The starting design was a 94-residue helical minibinder set against a BON domain-containing protein from Thalassoglobus. Its structures, like all the effects on binding described here, came from computational prediction and not from laboratory measurement.

Target sequence: MEFTNQVTAQKETAAMIAFGRLFDLERKINAKTSGRIKELQVESTGDSIIISGSTTTYYSKQLATQLTLDEFGELILENEIDVS

Starting binder sequence: SSERFEKALDRLEKALNKLAEKLGDKNKAIAYFYAFLFGSKNPELLYKFAKEANMSPKEVVEDVKQEYEEKSPEQQEEMLEKLEAAIDKLEAML

Co-folded model of the target and the binder:
Amino acid sequence: MEFTNQVTAQKETAAMIAFGRLFDLERKINAKTSGRIKELQVESTGDSIIISGSTTTYYSKQLATQLTLDEFGELILENEIDVS
Amino acid sequence: SSERFEKALDRLEKALNKLAEKLGDKNKAIAYFYAFLFGSKNPELLYKFAKEANMSPKEVVEDVKQEYEEKSPEQQEEMLEKLEAAIDKLEAML
Repeated sequence: MEFTNQVTAQKETAAMIAFGRLFDLERKINAKTSGRIKELQVESTGDSIIISGSTTTYYSKQLATQLTLDEFGELILENEIDVS
Repeated sequence: SSERFEKALDRLEKALNKLAEKLGDKNKAIAYFYAFLFGSKNPELLYKFAKEANMSPKEVVEDVKQEYEEKSPEQQEEMLEKLEAAIDKLEAML
């Protein structure tokens, strides 16, 4: 019981840290792009970071890309932000 | 204000066209622009996204202008300073 609870607690702590970094990145992207990316989401699959949303400039999309690479530069970036 | 920004856009378009010719690839020139603009040390990572957008230097300039026009005066001054610094670095590659 104790080993099971300890492993579960360690997994939850790691997930909370990863969620915290994803949440902080999302807030940073929103701030740096002045809220210009609608429905911005930053997600992780473990090996990849997926950013998504919609905006009107490639400037904003590329800034979001760079901020994500700065935070998670060792992961594969899947950029699903739509520019229209 | 407005005159300084329009001059920066003219410099940017010229620098991107010249660098695209020198490198044989407009998307490499545009990736360097974004890398300098946003402080990236690895422009190769931005190259993939520049290729996906597949913009001409003129289209990049129009996109930058749209972004600028939607900012506050304080944000515009900050953006213009970063833009001019990035253009200086592009021109240094020529």

The binder lay along the target helix running from Y58 to L69. From its second helix, Y34, L37 and F38 rested against target Y59, Q62, L63 and Q66, while L45 and F49 of its third helix reached target T65, L69, L77 and N79. Its fourth helix offered D63, E67 and E70 to the start of the target helix and to nearby target R36.

The first candidate, M79A, shortened a methionine in the binder's fifth helix that packed against target Y59. Taken alone, this variant was predicted to bind much less tightly than the starting design. Alanine kept no steady contact with the target, suggesting that a long nonpolar side chain was needed to reach the tyrosine ring.

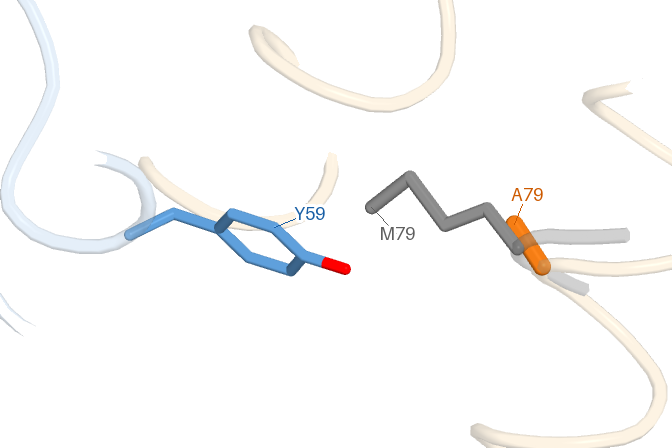
M79A beside target Y59, with the old side chain gray, the new one orange and target residues blue. Only one of the repeated predictions is pictured each time, with dashes for its possible hydrogen bonds; the text follows the consensus of the predictions, so the two can differ.

E67D altered a fourth-helix glutamate that formed a salt bridge with target R36, hydrogen-bonded to target T57 and S60, and lay against target Y59. The computed verdict on binding was unfavorable. Aspartate kept these interactions, so lost local contacts did not explain the result. The shorter side chain may have shifted the binder, since its K82 now approached the like-charged target K32.

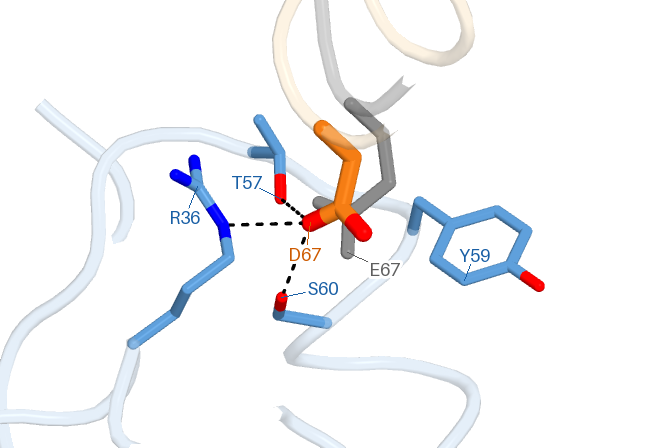
E67D with target R36, T57, Y59 and S60.

The next candidate combined F38M, L45I, A50K and E70D. Binder F38 had nestled among target Y59, Q62, L63 and Q66, L45 had touched target L69, A50 had grazed target Q62, and E70 had paired with target R36. Calculations indicated that the combination disfavored complex formation. Each replacement kept its partners, although binder Q75 lost a hydrogen bond to target S34. Poorer fit was plausible, but no single substitution could be blamed.

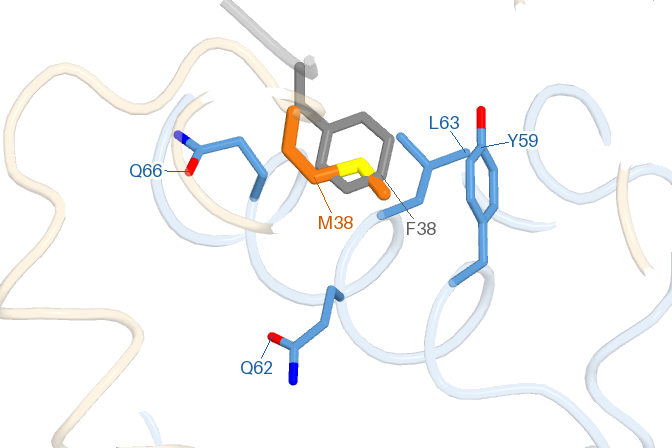
F38M with target Y59, Q62, L63 and Q66.

E70M removed the charge from the fourth-helix glutamate paired with target R36. Binding was expected to increase, and this candidate became the current lead. Methionine still lay against the arginine, and a backbone hydrogen bond to it appeared. In this setting, packing and backbone bonding apparently more than made up for the salt bridge, whose value at an exposed site can be modest.

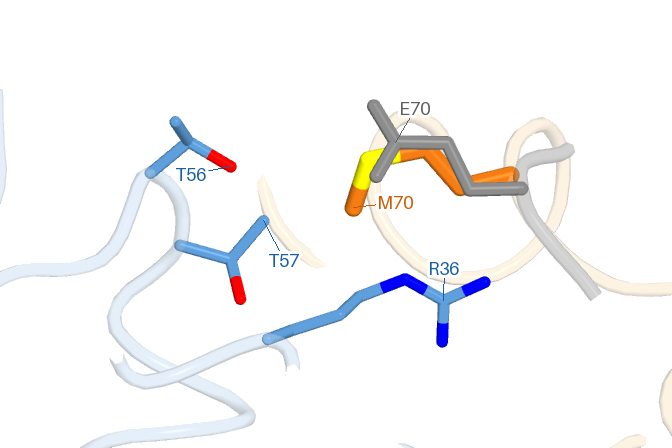
E70M with target R36, T56 and T57.

F38Y added a hydroxyl to the binder ring seated among target Y59, Q62, L63 and Q66. The variant was predicted to bind far more weakly than the current lead. Tyrosine kept those neighbors and even gained a hydrogen bond to the backbone of target Y59, so the contacts alone gave no explanation. Burying the hydroxyl may have cost more, in crowding or lost hydration, than the bond returned.

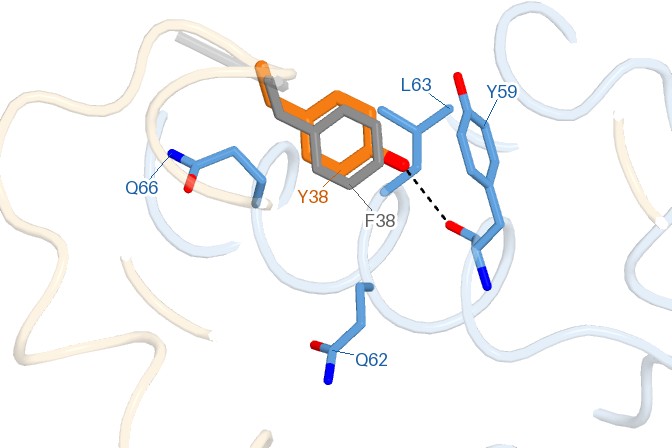
F38Y with target Y59, Q62, L63 and Q66.

S40W, F49Q, A50L and E67K were then introduced together. In the binder, loop residue S40 had hydrogen-bonded to target Q66, F49 had covered target T65, L77 and N79, A50 had skimmed target Q62, and E67 had engaged target T57, Y59 and S60. The modelled verdict was strongly unfavorable, and no reliable arrangement of the complex emerged. Tryptophan's bulk or a lysine near target R36 could have been responsible, but their effects were not separated.

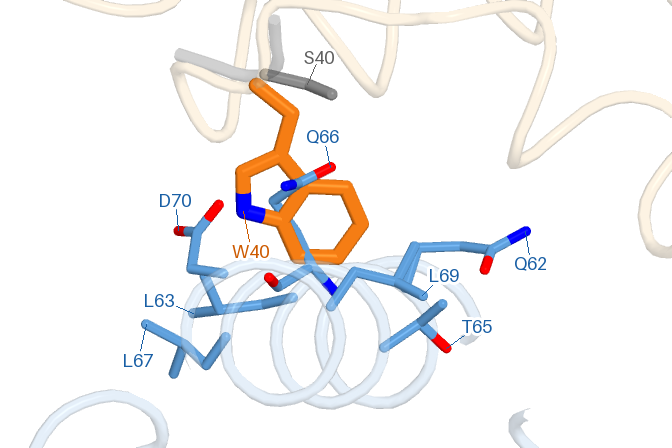
S40W, overlaid on the earlier design's pose, with target Q62, L63, T65, Q66, L67, L69 and D70.

L45A and F49N reduced two hydrophobic side chains of the third helix, the leucine on target L69 and the phenylalanine on target T65, L77 and N79. Calculations indicated that the pair favored complex formation, and it joined E70M in the current lead. A45 made only glancing contact, whereas N49 hydrogen-bonded to target Q62 and T65. Binder L46 also gained packing and a backbone hydrogen bond with target Q62, and binder Y34 reached target Y59. The smaller residues probably let the helix settle closer, with an amide suited to this polar surface.

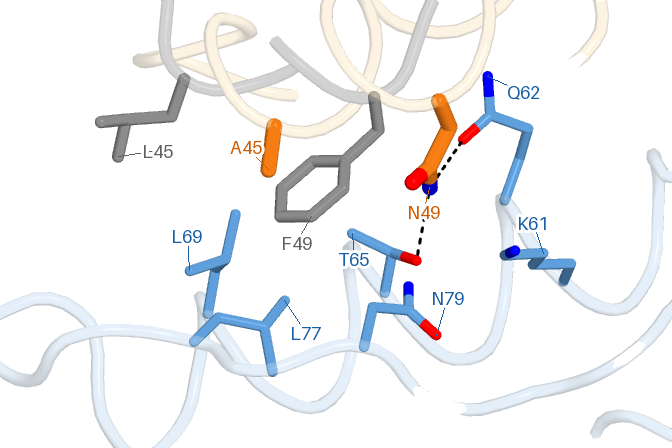
F49N and L45A with target K61, Q62, T65, L69, L77 and N79.

K71Y replaced a binder loop lysine that had no persistent target contact. Binding was expected to stay about level with the current lead, which was retained. The tyrosine leaned on target R36, but that contact evidently added little.

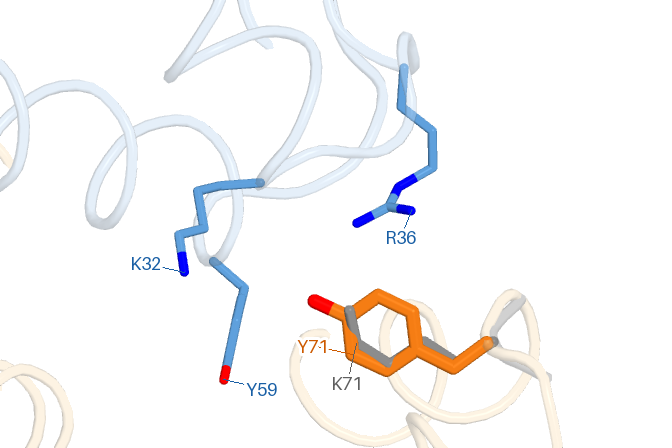
K71Y with target K32, R36 and Y59.

E52W exchanged a third-helix glutamate that only brushed target K61. This variant was predicted to bind less tightly than the current lead. Tryptophan made similarly marginal contact, so it may have surrendered a useful attraction to the lysine without finding a surface to cover.

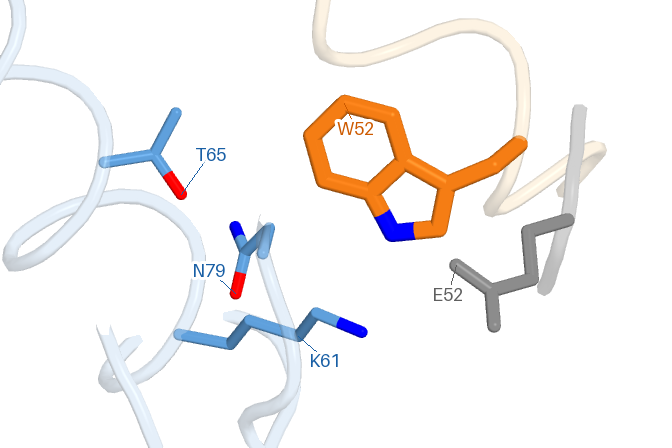
E52W with target K61, T65 and N79.

Another candidate carried Y34N, L46Y, A53E and M55E. Binder Y34 had rested on target Y59 and Q62, L46 on target Q62 and T65, and both A53 and M55 on target Y58. The computed verdict was heavily unfavorable, and the binder could not be placed with confidence. Losing an aromatic contact, enlarging a close-packed residue and setting acids beside target Y58 were all possible causes.

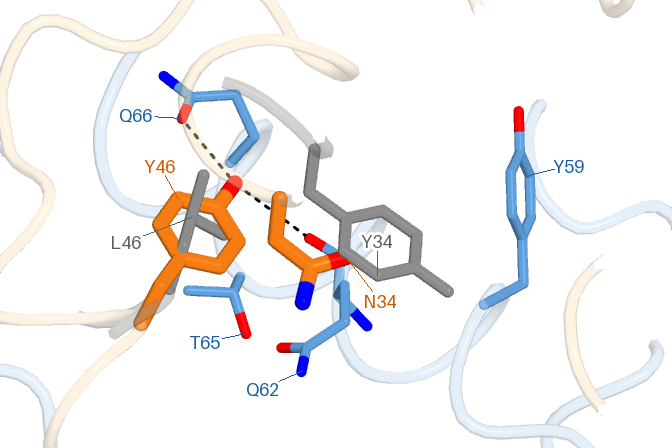
L46Y and Y34N with target Y59, Q62, T65 and Q66.

M55A, E67M, M70E and K71Y were tested as a group. Binder M55 had touched target Y58, E67 had bonded to target T57 and packed on target Y59, M70 had lain against target R36, and K71 had lacked a steady partner. Calculations indicated that the group favored complex formation, and all four substitutions passed into the current lead.

A55 lost its steady contact, but M67 spread across target T33, R36, T57 and Y59. The restored E70 regained its salt bridge with target R36 while keeping the backbone hydrogen bond. Y71 now packed on target S34 and Y59 and bonded to the backbone of target K32. Because K71Y had been neutral alone, and methionine had previously outperformed glutamate at position 70, these residues probably depended on one another, though none could be credited individually.

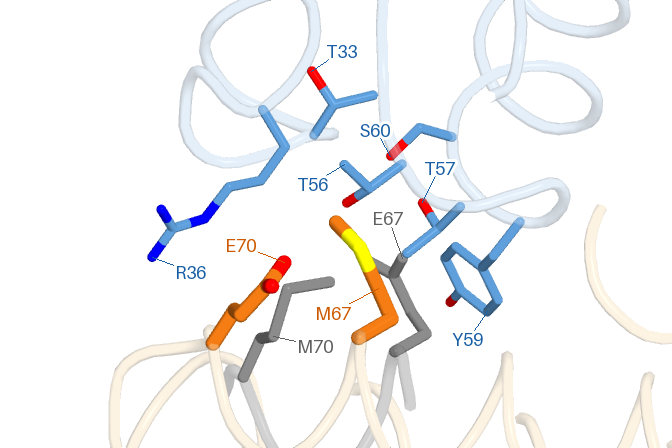
E67M and M70E with target T33, R36, T56, T57, Y59 and S60.

D63W and M67F placed aromatic rings on the fourth helix. Binder D63 had packed on target T57 and Y58 and hydrogen-bonded to the backbone of target Y58 and Y59, while M67 had spanned target T33, R36, T57 and Y59. Binding was expected to fall sharply, and no dependable pose was found. Aspartate suits the free backbone NH groups at the start of a helix, a role tryptophan cannot fill, although crowding by either ring may also have mattered.

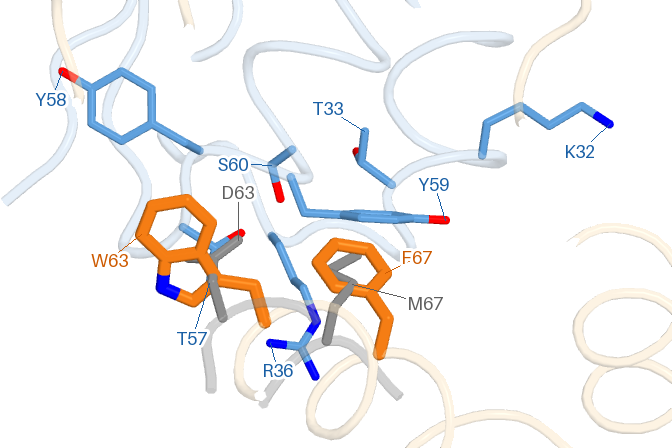
M67F and D63W with target K32, T33, R36, T57, Y58, Y59 and S60.

S40A, E52Q, A53S and E70K came next. In the current lead, S40 hydrogen-bonded to target Q66, A53 touched target Y58, and E52 and E70 formed salt bridges with target K61 and R36, respectively. The variant was predicted to bind less tightly. A40 and S53 kept their packing, but the hydrogen bond and both salt bridges disappeared, and K70 brought positive charge close to target R36. Poorer polar complementarity was a likely reason, with the individual shares unresolved.

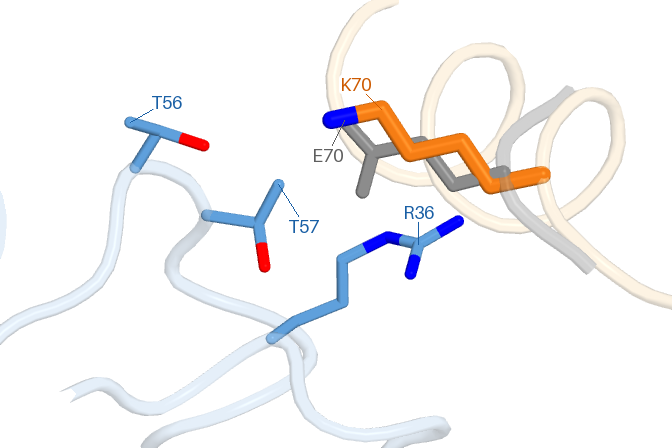
E70K with target R36, T56 and T57.

N49F returned the original phenylalanine to the binder position that now hydrogen-bonded to target Q62 and T65. The modelled verdict was markedly unfavorable. The ring packed on target K61, T65 and N79 but could supply neither bond. This single substitution isolated the value of asparagine in the current lead, and suggested that compact polar pairing suited this patch better than hydrophobic cover.

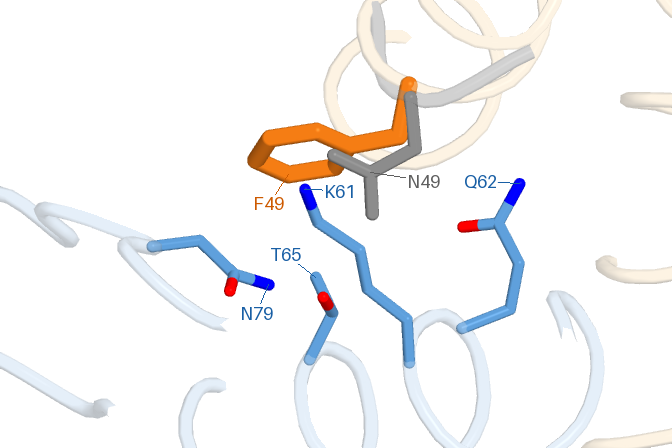
N49F with target K61, Q62, T65 and N79.

V64K changed a fourth-helix valine that scarcely reached target Y59. Calculations indicated that it strongly disfavored complex formation. Lysine made equally little direct contact, yet binder M67 lost target T33, E70 lost its backbone hydrogen bond with target R36, and Y71 lost its bond to target K32. The valine may therefore have helped position the neighboring interface residues.

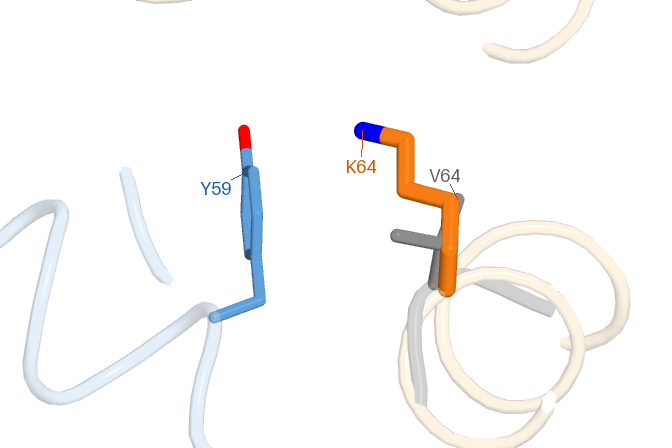
V64K with target Y59.

A45G and N49H altered the binder alanine that grazed target Q62, T65 and L69 and the asparagine bonded to target Q62 and T65. Binding was expected to decrease greatly, and the complex had no trustworthy arrangement. Glycine may have loosened the helix, or histidine may have been unable to reproduce the amide's bonding geometry.

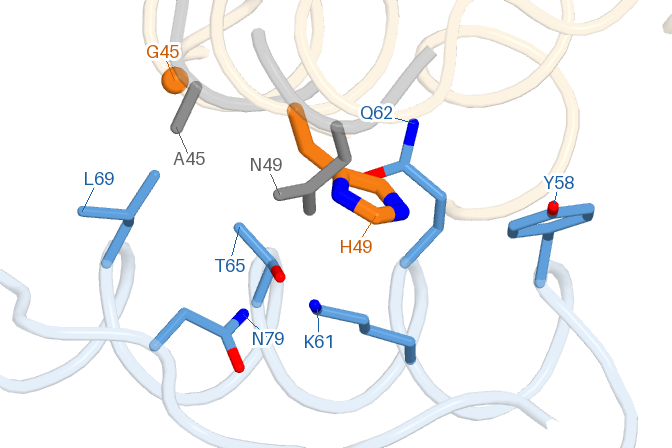
N49H and A45G with target Y58, K61, Q62, T65, L69 and N79.

F38L, L46V, D63Y and Q75D were applied together. Binder F38 had sat among target Y59, Q62, L63 and Q66, L46 against target Q62 and T65, and D63 at target T57, Y58 and Y59, while Q75 had bonded to the backbone of target A31. The variant was predicted to bind far less tightly than the current lead. It adopted a different pose, with L38 on target A18 and F19, Y63 on target K11, D75 paired with target R27, and V46 without a steady partner. Disturbing several anchors at once probably cost it the original site.

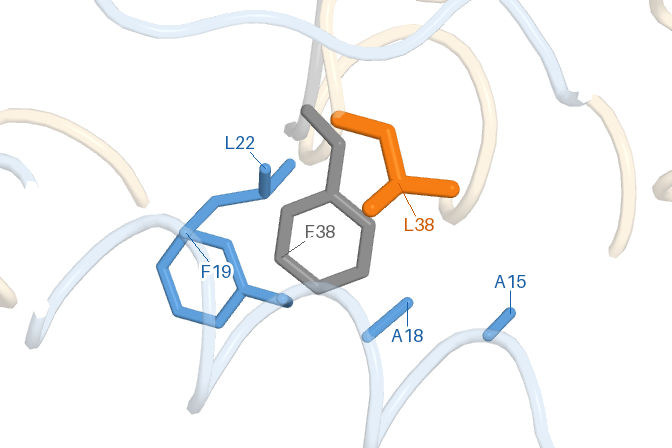
F38L, with the old binder overlaid on the new pose, beside target A15, A18, F19 and L22.

The best design overall was thus the lead established by M55A, E67M, M70E and K71Y. It differed from the start by L45A, F49N, M55A, E67M and K71Y, had a confidently modelled interface, and was predicted to bind much better than the starting design.

Final binder sequence: SSERFEKALDRLEKALNKLAEKLGDKNKAIAYFYAFLFGSKNPEALYKNAKEANASPKEVVEDVKQMYEEYSPEQQEEMLEKLEAAIDKLEAML

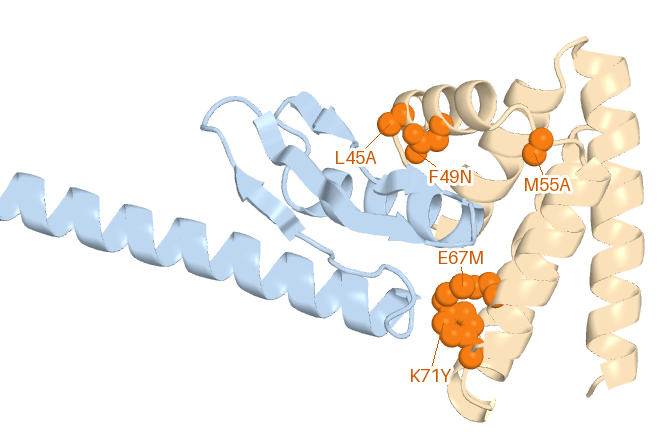
The whole final complex, with the target pale blue, the binder pale orange and side chains differing from the start as orange spheres.

For this target, the predictions favored a largely nonpolar enclosure of target Y59, built from binder Y34, L37, F38, M67, Y71 and M79. Phenylalanine at 38 and methionine at 79 had direct support from single substitutions, as did the supporting valine at 64. Along target Q62 and T65, they favored asparagine at binder position 49, accompanied by A45 and L46.

Polar partners completed the preferred interface, with binder D63 at the backbone of target Y58 and Y59, S40 at target Q66, and E52 near target K61. Binder E70 suited target R36 when accompanied by M67 and Y71, although methionine was preferred there in the earlier setting. The predictions argued against a hydroxyl on the ring at binder position 38, alanine at 79, lysine at 64, aspartate at 67, tryptophan at 52, and phenylalanine at 49 once 45 was small. Less conclusively, because these changes came only in combinations, they also discouraged aromatic rings at 63 and positive charge facing target R36.